The target is sex-regulated protein janus-A from Ditrysia, or possibly one domain of it.

Target sequence: MASAANVPVVDIDPEGVFKYILINLYDKNRSESEPQKVLVRGYKRCNYHSDIFDEVQAKLSPLDCEPLGGGRISHDAENKKIHIYGYSQGYGKADHEITAKLVKEAYPAYTITISDEGLPPPPACPCK

Starting binder sequence: DEDEEDEFIYEDYTAEQLRIALEELQYDWKKHLKHEMKRLRRKYRRGEISEEEVKEEWQPFVDRYLSKERRLLKRLDEAEKKEN

Here is the predicted structure of the unmutated complex.
Amino acid sequence: MASAANVPVVDIDPEGVFKYILINLYDKNRSESEPQKVLVRGYKRCNYHSDIFDEVQAKLSPLDCEPLGGGRISHDAENKKIHIYGYSQGYGKADHEITAKLVKEAYPAYTITISDEGLPPPPACPCK
Amino acid sequence: DEDEEDEFIYEDYTAEQLRIALEELQYDWKKHLKHEMKRLRRKYRRGEISEEEVKEEWQPFVDRYLSKERRLLKRLDEAEKKEN
């Protein structure tokens, strides 16, 4: 039986720059409006935010997932730094403060930073 | 339900960057639309929401996409004319 309790809060690639999605996860045994937990997911193999969401939704079926917005993560494992920024065209901008808090819990030795001010940088290349 | 922050985001984009943004929006929307339709249909079949509530949730969801797509298309047209 699928359970939200066994789902890791943060699951992101160990290195690189990639898109991420912030996700509400609901337990299928609940009909309440409150999510069971909030997830951070990001993978370099996913070229679009919706590809990330599709993988997560498929893996966690029959648990219900709701996208909360997206962005990008720069994961510099050598220097133990994670930078959280940007937005998703299709899902909107995630609350990067929430993401940073969750990521810090998963990577307590890391320096976690966000960019919420001004305009996000223009997209450079869609293939990467 | 307008997103004025999205309008500011596109101010400095080139035509090529706007084409990329539009493509990303359209790609993600198609899959997001499919998932939202399934969610609403499931709730309706379970009796959790009425047909009217389905329409009340569905219409604003679609309208947000169409509004954003229209704004991107307009800015792309403007950028192509400027760069041409």

The structures and outcomes described here are computed by a structural model and, although plausible, have not been verified by measurement.

The first mutant carries D28E, in the binder's second helix. The original Asp28 hydrogen bonds to both the side chain and the backbone of the target's Ser50, and packs against Ser50 and Tyr91. The predicted outcome is a steep decline in binding, so the starting design remains the parent sequence, meaning the best design so far. With Glu28, the binder cannot be placed reliably on the target. Glutamate keeps the negative charge but is one methylene longer, which probably carries the carboxylate beyond the position where it can accept those hydrogen bonds.

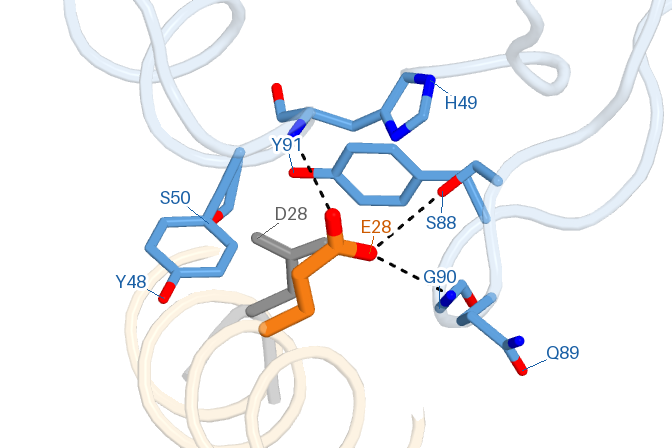
D28E is shown with the target's Ser50, Gly90, Tyr91 and their neighbours, with the old side chain in gray, the new one in orange and target residues in blue. Each close-up shows one of several predicted models, with close polar atoms joined by dashes; the text goes by what most predictions agree on, which may be fewer bonds.

The substitution Y27L alters the adjacent binder residue, Tyr27, which lies against the target's Tyr48 and Asp51 and hydrogen bonds to the latter. It probably leaves the binder holding the target far less tightly, and is not retained. The model finds no dependable arrangement for the complex. Leucine has neither a flat ring nor a hydroxyl, and this mutant alone cannot show which loss matters more.

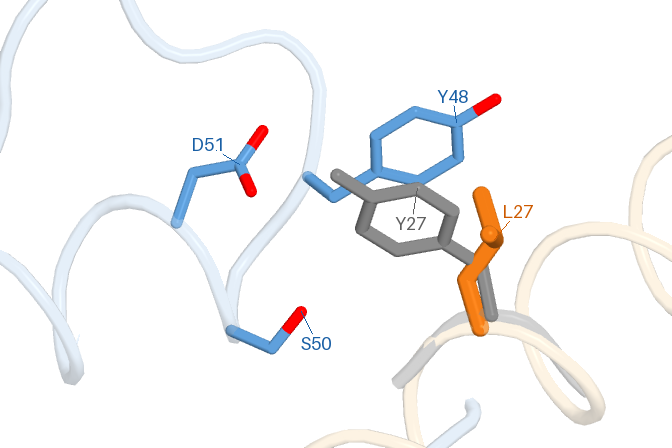
Y27L, laid onto the parent's pose, is shown beside the target's Tyr48, Ser50 and Asp51.

E24Q lies one helical turn earlier, where the binder's Glu24 forms a salt bridge with the target's Lys19 and packs against Tyr48 and Gln89. Relative to the parent sequence, predicted binding deteriorates, and Glu24 stays. Gln24 still touches Gln89, but loses the salt bridge and the contact with Tyr48. Since the two side chains are nearly the same size, the negative charge facing Lys19 is the likely source of the difference.

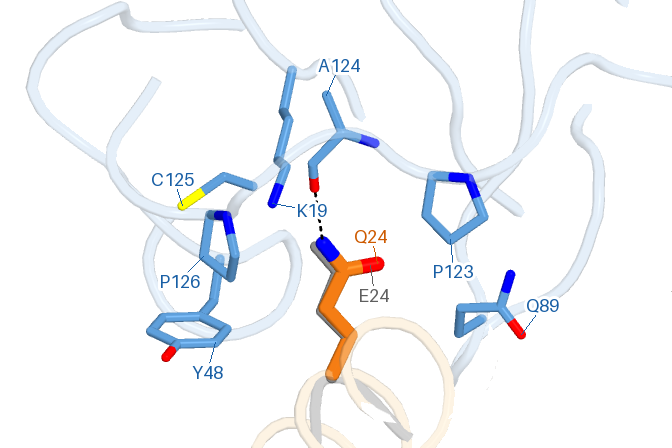
E24Q is shown with target residues including Lys19, Tyr48 and Gln89.

Y27F returns to the binder's Tyr27, with its ring against the target's Tyr48 and its hydrogen bond to Asp51. This mutant's affinity probably sinks far below that of the parent sequence, which is kept. Again the binder has no trustworthy position on the target. Phenylalanine differs from tyrosine only by the hydroxyl, so the result suggests that a ring is not enough and that the bond to Asp51 is central. Leucine lacks the same group.

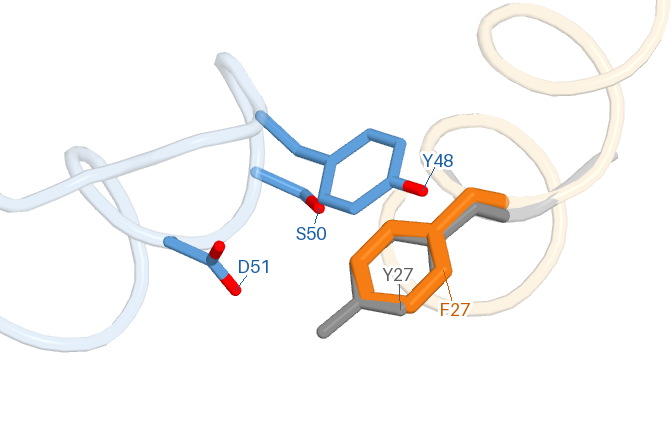
Y27F is shown with the target's Tyr48, Ser50 and Asp51.

In the binder's first helix, Y10W replaces a tyrosine that both packs against and hydrogen bonds to the target's Gln89. Compared with the parent sequence, the mutant is probably an equally good binder, and it is not adopted. Trp10 keeps a hydrogen bond to Gln89 but loses the packing. Elsewhere, the binder's His35 gains contact with the target's Gln57, while its Ile20 parts from Pro123. The indole NH can plausibly stand in for the hydroxyl as a donor, with no evident benefit from the larger ring.

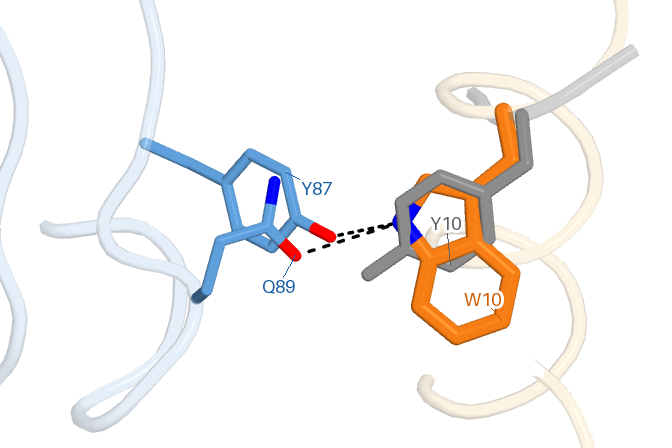
Y10W is shown with the target's Tyr87 and Gln89.

The next substitution, H32R, is made in the second helix, where the binder's His32 rests on the target's Pro67 and Tyr91. The predicted outcome is an improvement in binding, and this mutant becomes the parent sequence. Arg32 gives up Pro67, stays against Tyr91 and adds a hydrogen bond to the backbone of Gly90. The binder's Asp28 and Trp29 now also pack on Gly90, and Trp29 hydrogen bonds to its backbone. In exchange, the binder's Tyr13 and Ile20 lose contact with the target's Pro123, and its Arg42 loses a salt bridge to Asp64. Glycine leaves its backbone accessible, and a long hydrogen-bond donor is well suited to reaching it, so the gain probably reflects closer seating of the helix on this loop.

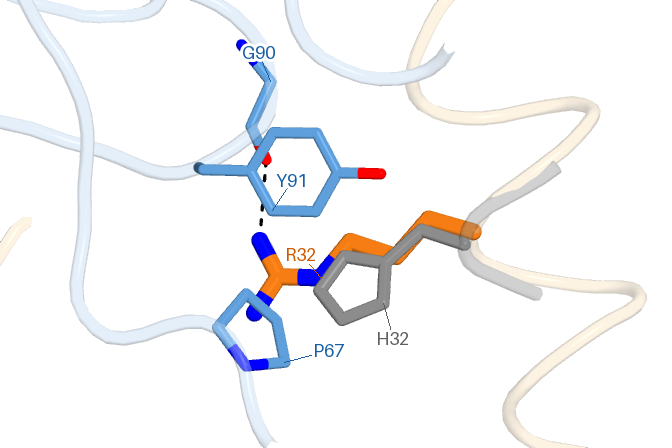
H32R is shown with the target's Pro67, Gly90 and Tyr91.

I9Q puts a polar side chain in place of the binder's Ile9, a first-helix residue that packs on the target's Tyr87. It probably leaves the binder holding the target about as tightly, and is not carried forward. Gln9 also lies against Tyr87. Its methylene groups may supply enough nonpolar surface, implying that this contact does not require a branched hydrophobic residue.

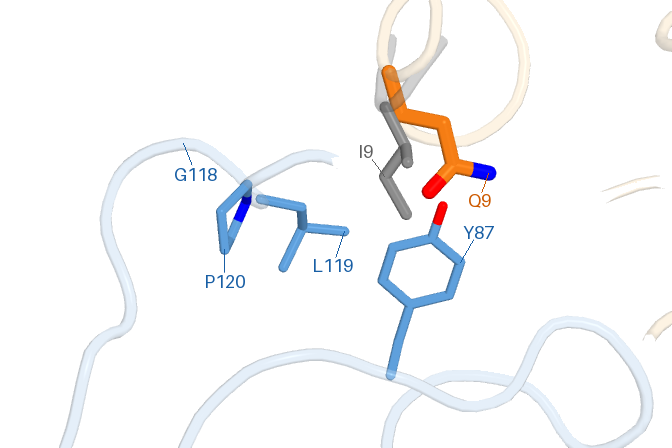
I9Q is shown with the target's Tyr87, Gly118, Leu119 and Pro120.

D28Q revisits the binder's Asp28, which in the current parent sequence hydrogen bonds to the target's Ser50 and packs on Ser50, Gly90 and Tyr91. Predicted binding deteriorates sharply, and the aspartate is retained. No credible bound structure emerges. Glutamine removes the charge and also lengthens the side chain. Because glutamate fares as poorly with the charge intact, excess length is the simplest shared explanation, although the charge may matter too.

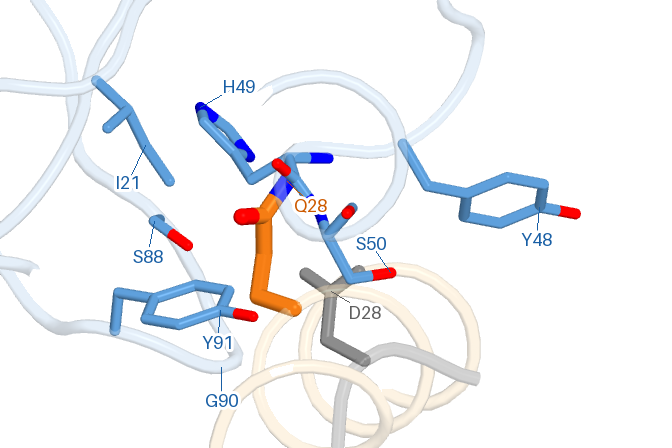
D28Q, laid onto the parent's pose, is shown with target residues including Ser50, Gly90 and Tyr91.

D28E is now tested alongside Arg32, replacing the same aspartate that sits among the target's Ser50, Gly90 and Tyr91. The mutant's affinity probably falls far below that of the parent sequence, and it is discarded. As before, the model cannot settle on a placement for the binder. The added contacts around Gly90 apparently do not compensate for a longer side chain at position 28.

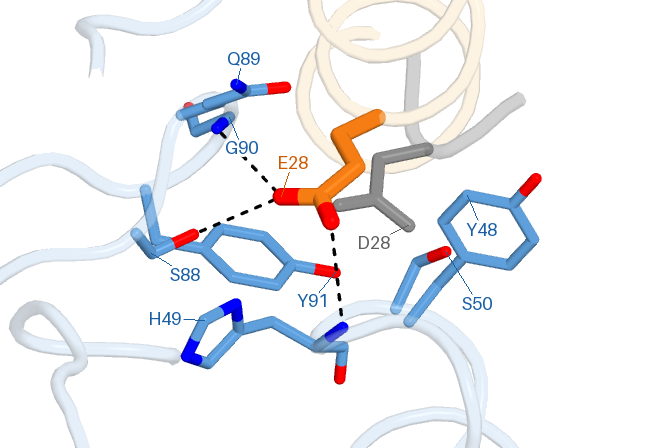
D28E in the Arg32 background is shown with the target's Ser50, Gly90, Tyr91 and nearby residues.

Y13I falls in the loop between the binder's first two helices, where Tyr13 now hydrogen bonds to the target's Tyr87. Against the parent sequence, this mutant is probably neither stronger nor weaker, so Tyr13 remains. Ile13 packs on the target's Pro121 instead. The binder's Tyr10 gains contact with Pro120 and Pro121 but loses its hydrogen bond to Gln89, and Ile9 comes away from Tyr87. This region seems able to trade polar contacts for packing on prolines at little net cost.

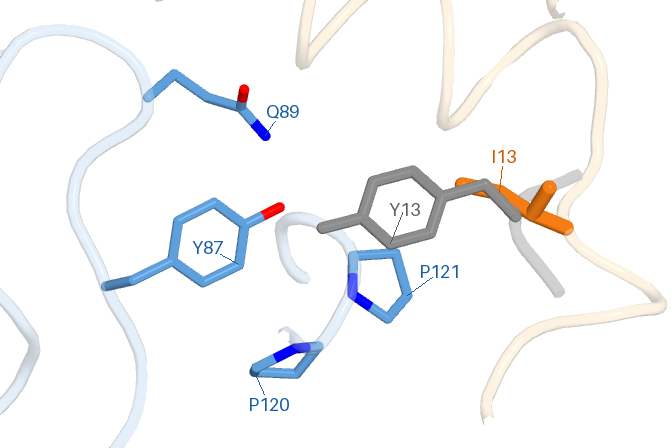
Y13I is shown with the target's Tyr87, Gln89, Pro120 and Pro121.

The substitution I20D is made in the second helix, at an isoleucine that only grazes the target's Ala124. The expected outcome is a decline in binding, and the parent sequence stands. Asp20 packs against Ala124, so closer contact does not in itself help. A carboxylate beside this nonpolar, proline-rich stretch may shed water without finding a polar partner, and aspartate is also less favourable within a helix.

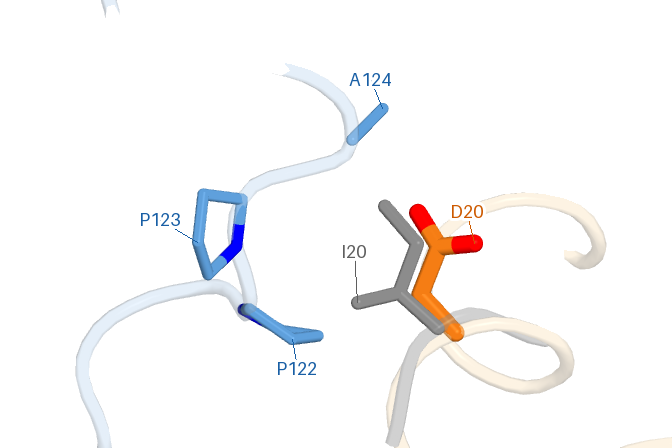
I20D is shown with the target's Pro122, Pro123 and Ala124.

Y27D places an acidic residue where the binder's Tyr27 meets the target's Tyr48 and Asp51. It probably leaves the binder attached much less tightly, and is set aside. The modelled complex has no reliable geometry. Like leucine and phenylalanine, aspartate lacks the hydroxyl that can donate a hydrogen bond to Asp51. It also removes the ring and may repel that target carboxylate.

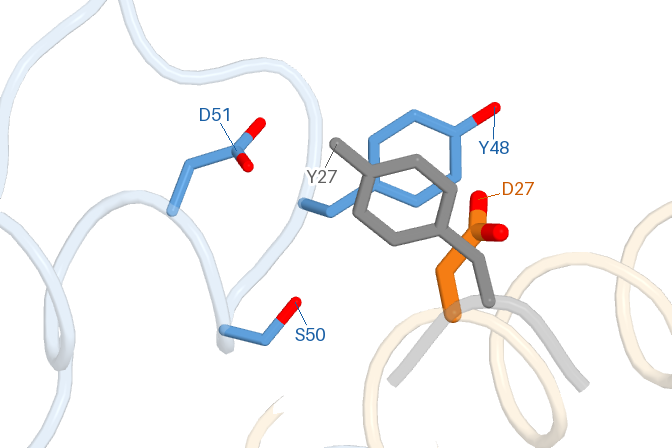
Y27D, laid onto the parent's pose, is shown with the target's Tyr48, Ser50 and Asp51.

R32P replaces the binder arginine that bonds to the backbone of the target's Gly90 and lies against Tyr91. Relative to the parent sequence, predicted binding worsens greatly, so Arg32 is kept. The binder can no longer be positioned with any certainty. Proline cannot donate the hydrogen bond and, lacking a backbone NH, tends to distort a helix. Histidine supports a modelled complex without that bond, so disruption of the main binding helix is probably the larger problem.

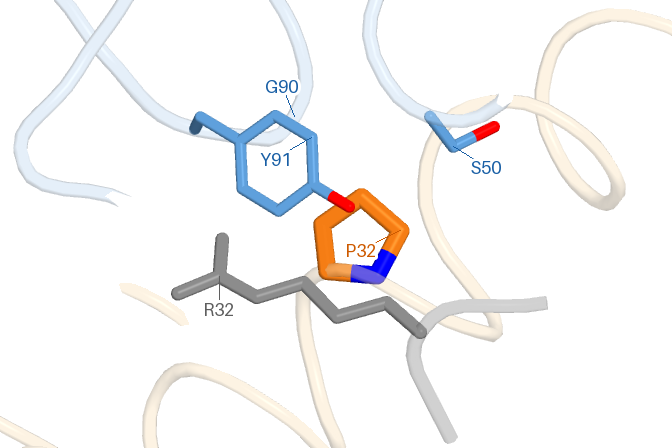
R32P is shown with the target's Ser50, Gly90 and Tyr91.

E23F concerns the binder's Glu23, also in the second helix, which hydrogen bonds to and packs against the target's Tyr48. The mutant's affinity probably stays level with that of the parent sequence, and the substitution is not taken up. Phe23 keeps the packing without the hydrogen bond. Either contact between the aromatic rings makes up the difference, or the bond contributes little.

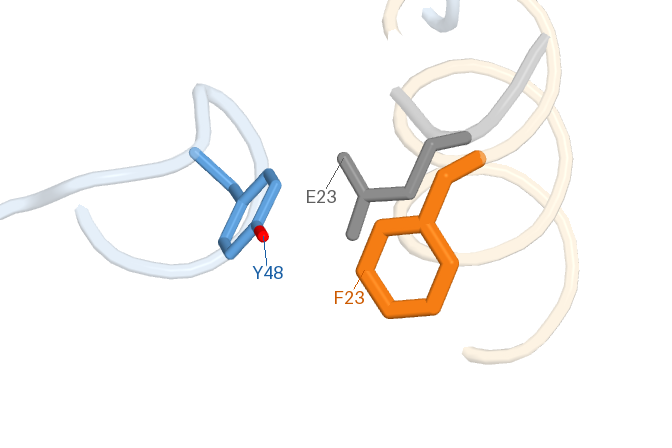
E23F is shown with the target's Tyr48.

D12K reverses the charge of Asp12, a residue in the binder's first helix with no persistent target contact. Compared with the parent sequence, this mutant is probably the stronger binder, and it becomes the new parent. Lys12 makes no lasting contact either, so the interface does not explain the gain. One possibility is that lysine eases repulsion within the binder's very acidic first helix and stabilises its end.

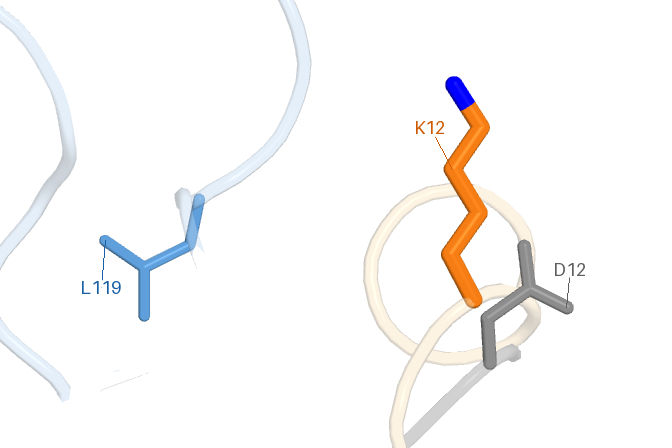
D12K is shown with the target's Leu119.

The substitution E2Q removes a charge near the binder's amino terminus, where Glu2 has no sustained contact with the target. The predicted outcome is essentially no change in binding, and Glu2 is retained. Gln2 merely brushes the target's Gly92 and Lys93, probably too lightly to matter.

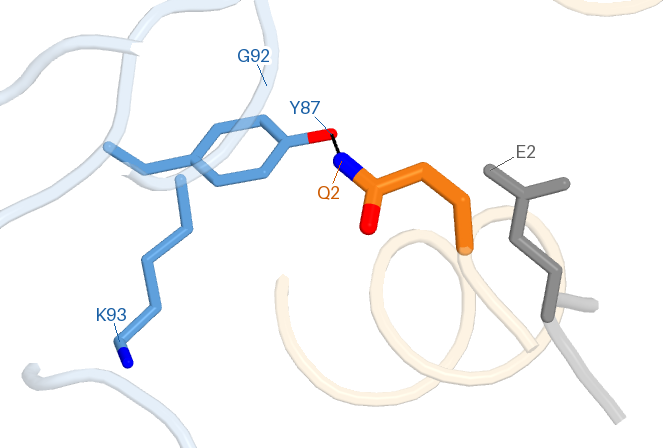
E2Q is shown with the target's Tyr87, Gly92 and Lys93.

The best design overall is therefore H32R/D12K. It is predicted to bind far better than the starting design, and its interface is modelled with confidence.

Final binder sequence: DEDEEDEFIYEKYTAEQLRIALEELQYDWKKRLKHEMKRLRRKYRRGEISEEEVKEEWQPFVDRYLSKERRLLKRLDEAEKKEN

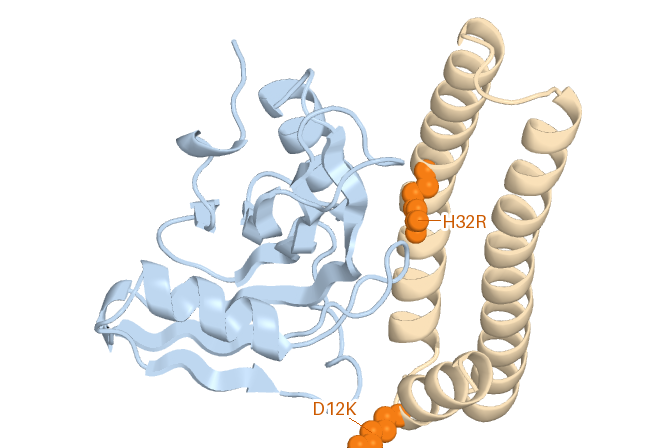
The final complex is shown with the target in pale blue, the binder in pale orange and the side chains of Lys12 and Arg32 as orange spheres.

Taken together, the predictions favour a binder that lays one helix across the target's Tyr48, Ser50 and Asp51 and the loop from Gln89 to Tyr91. Binder positions 27 and 28 are the most exacting: the first calls for tyrosine, with its hydroxyl directed at Asp51, and the second for a short aspartate that fits against Ser50. Position 24 is best served by a negative charge facing Lys19, and position 32 by a long, helix-compatible donor such as arginine that reaches the Gly90 backbone. The binder's Trp29 also bonds to Gly90, and its Lys31 pairs with Asp51 and Asp54, although neither is tested by substitution.

Binder positions 2, 9, 10, 13 and 23 each tolerate the one alternative tried, while lysine is preferred to aspartate at position 12 for reasons that remain uncertain. The predictions argue against removing the hydroxyl at position 27, lengthening the side chain at 28, neutralising 24, placing aspartate at 20 beside the target's proline-rich stretch, or introducing proline at 32 within the binding helix.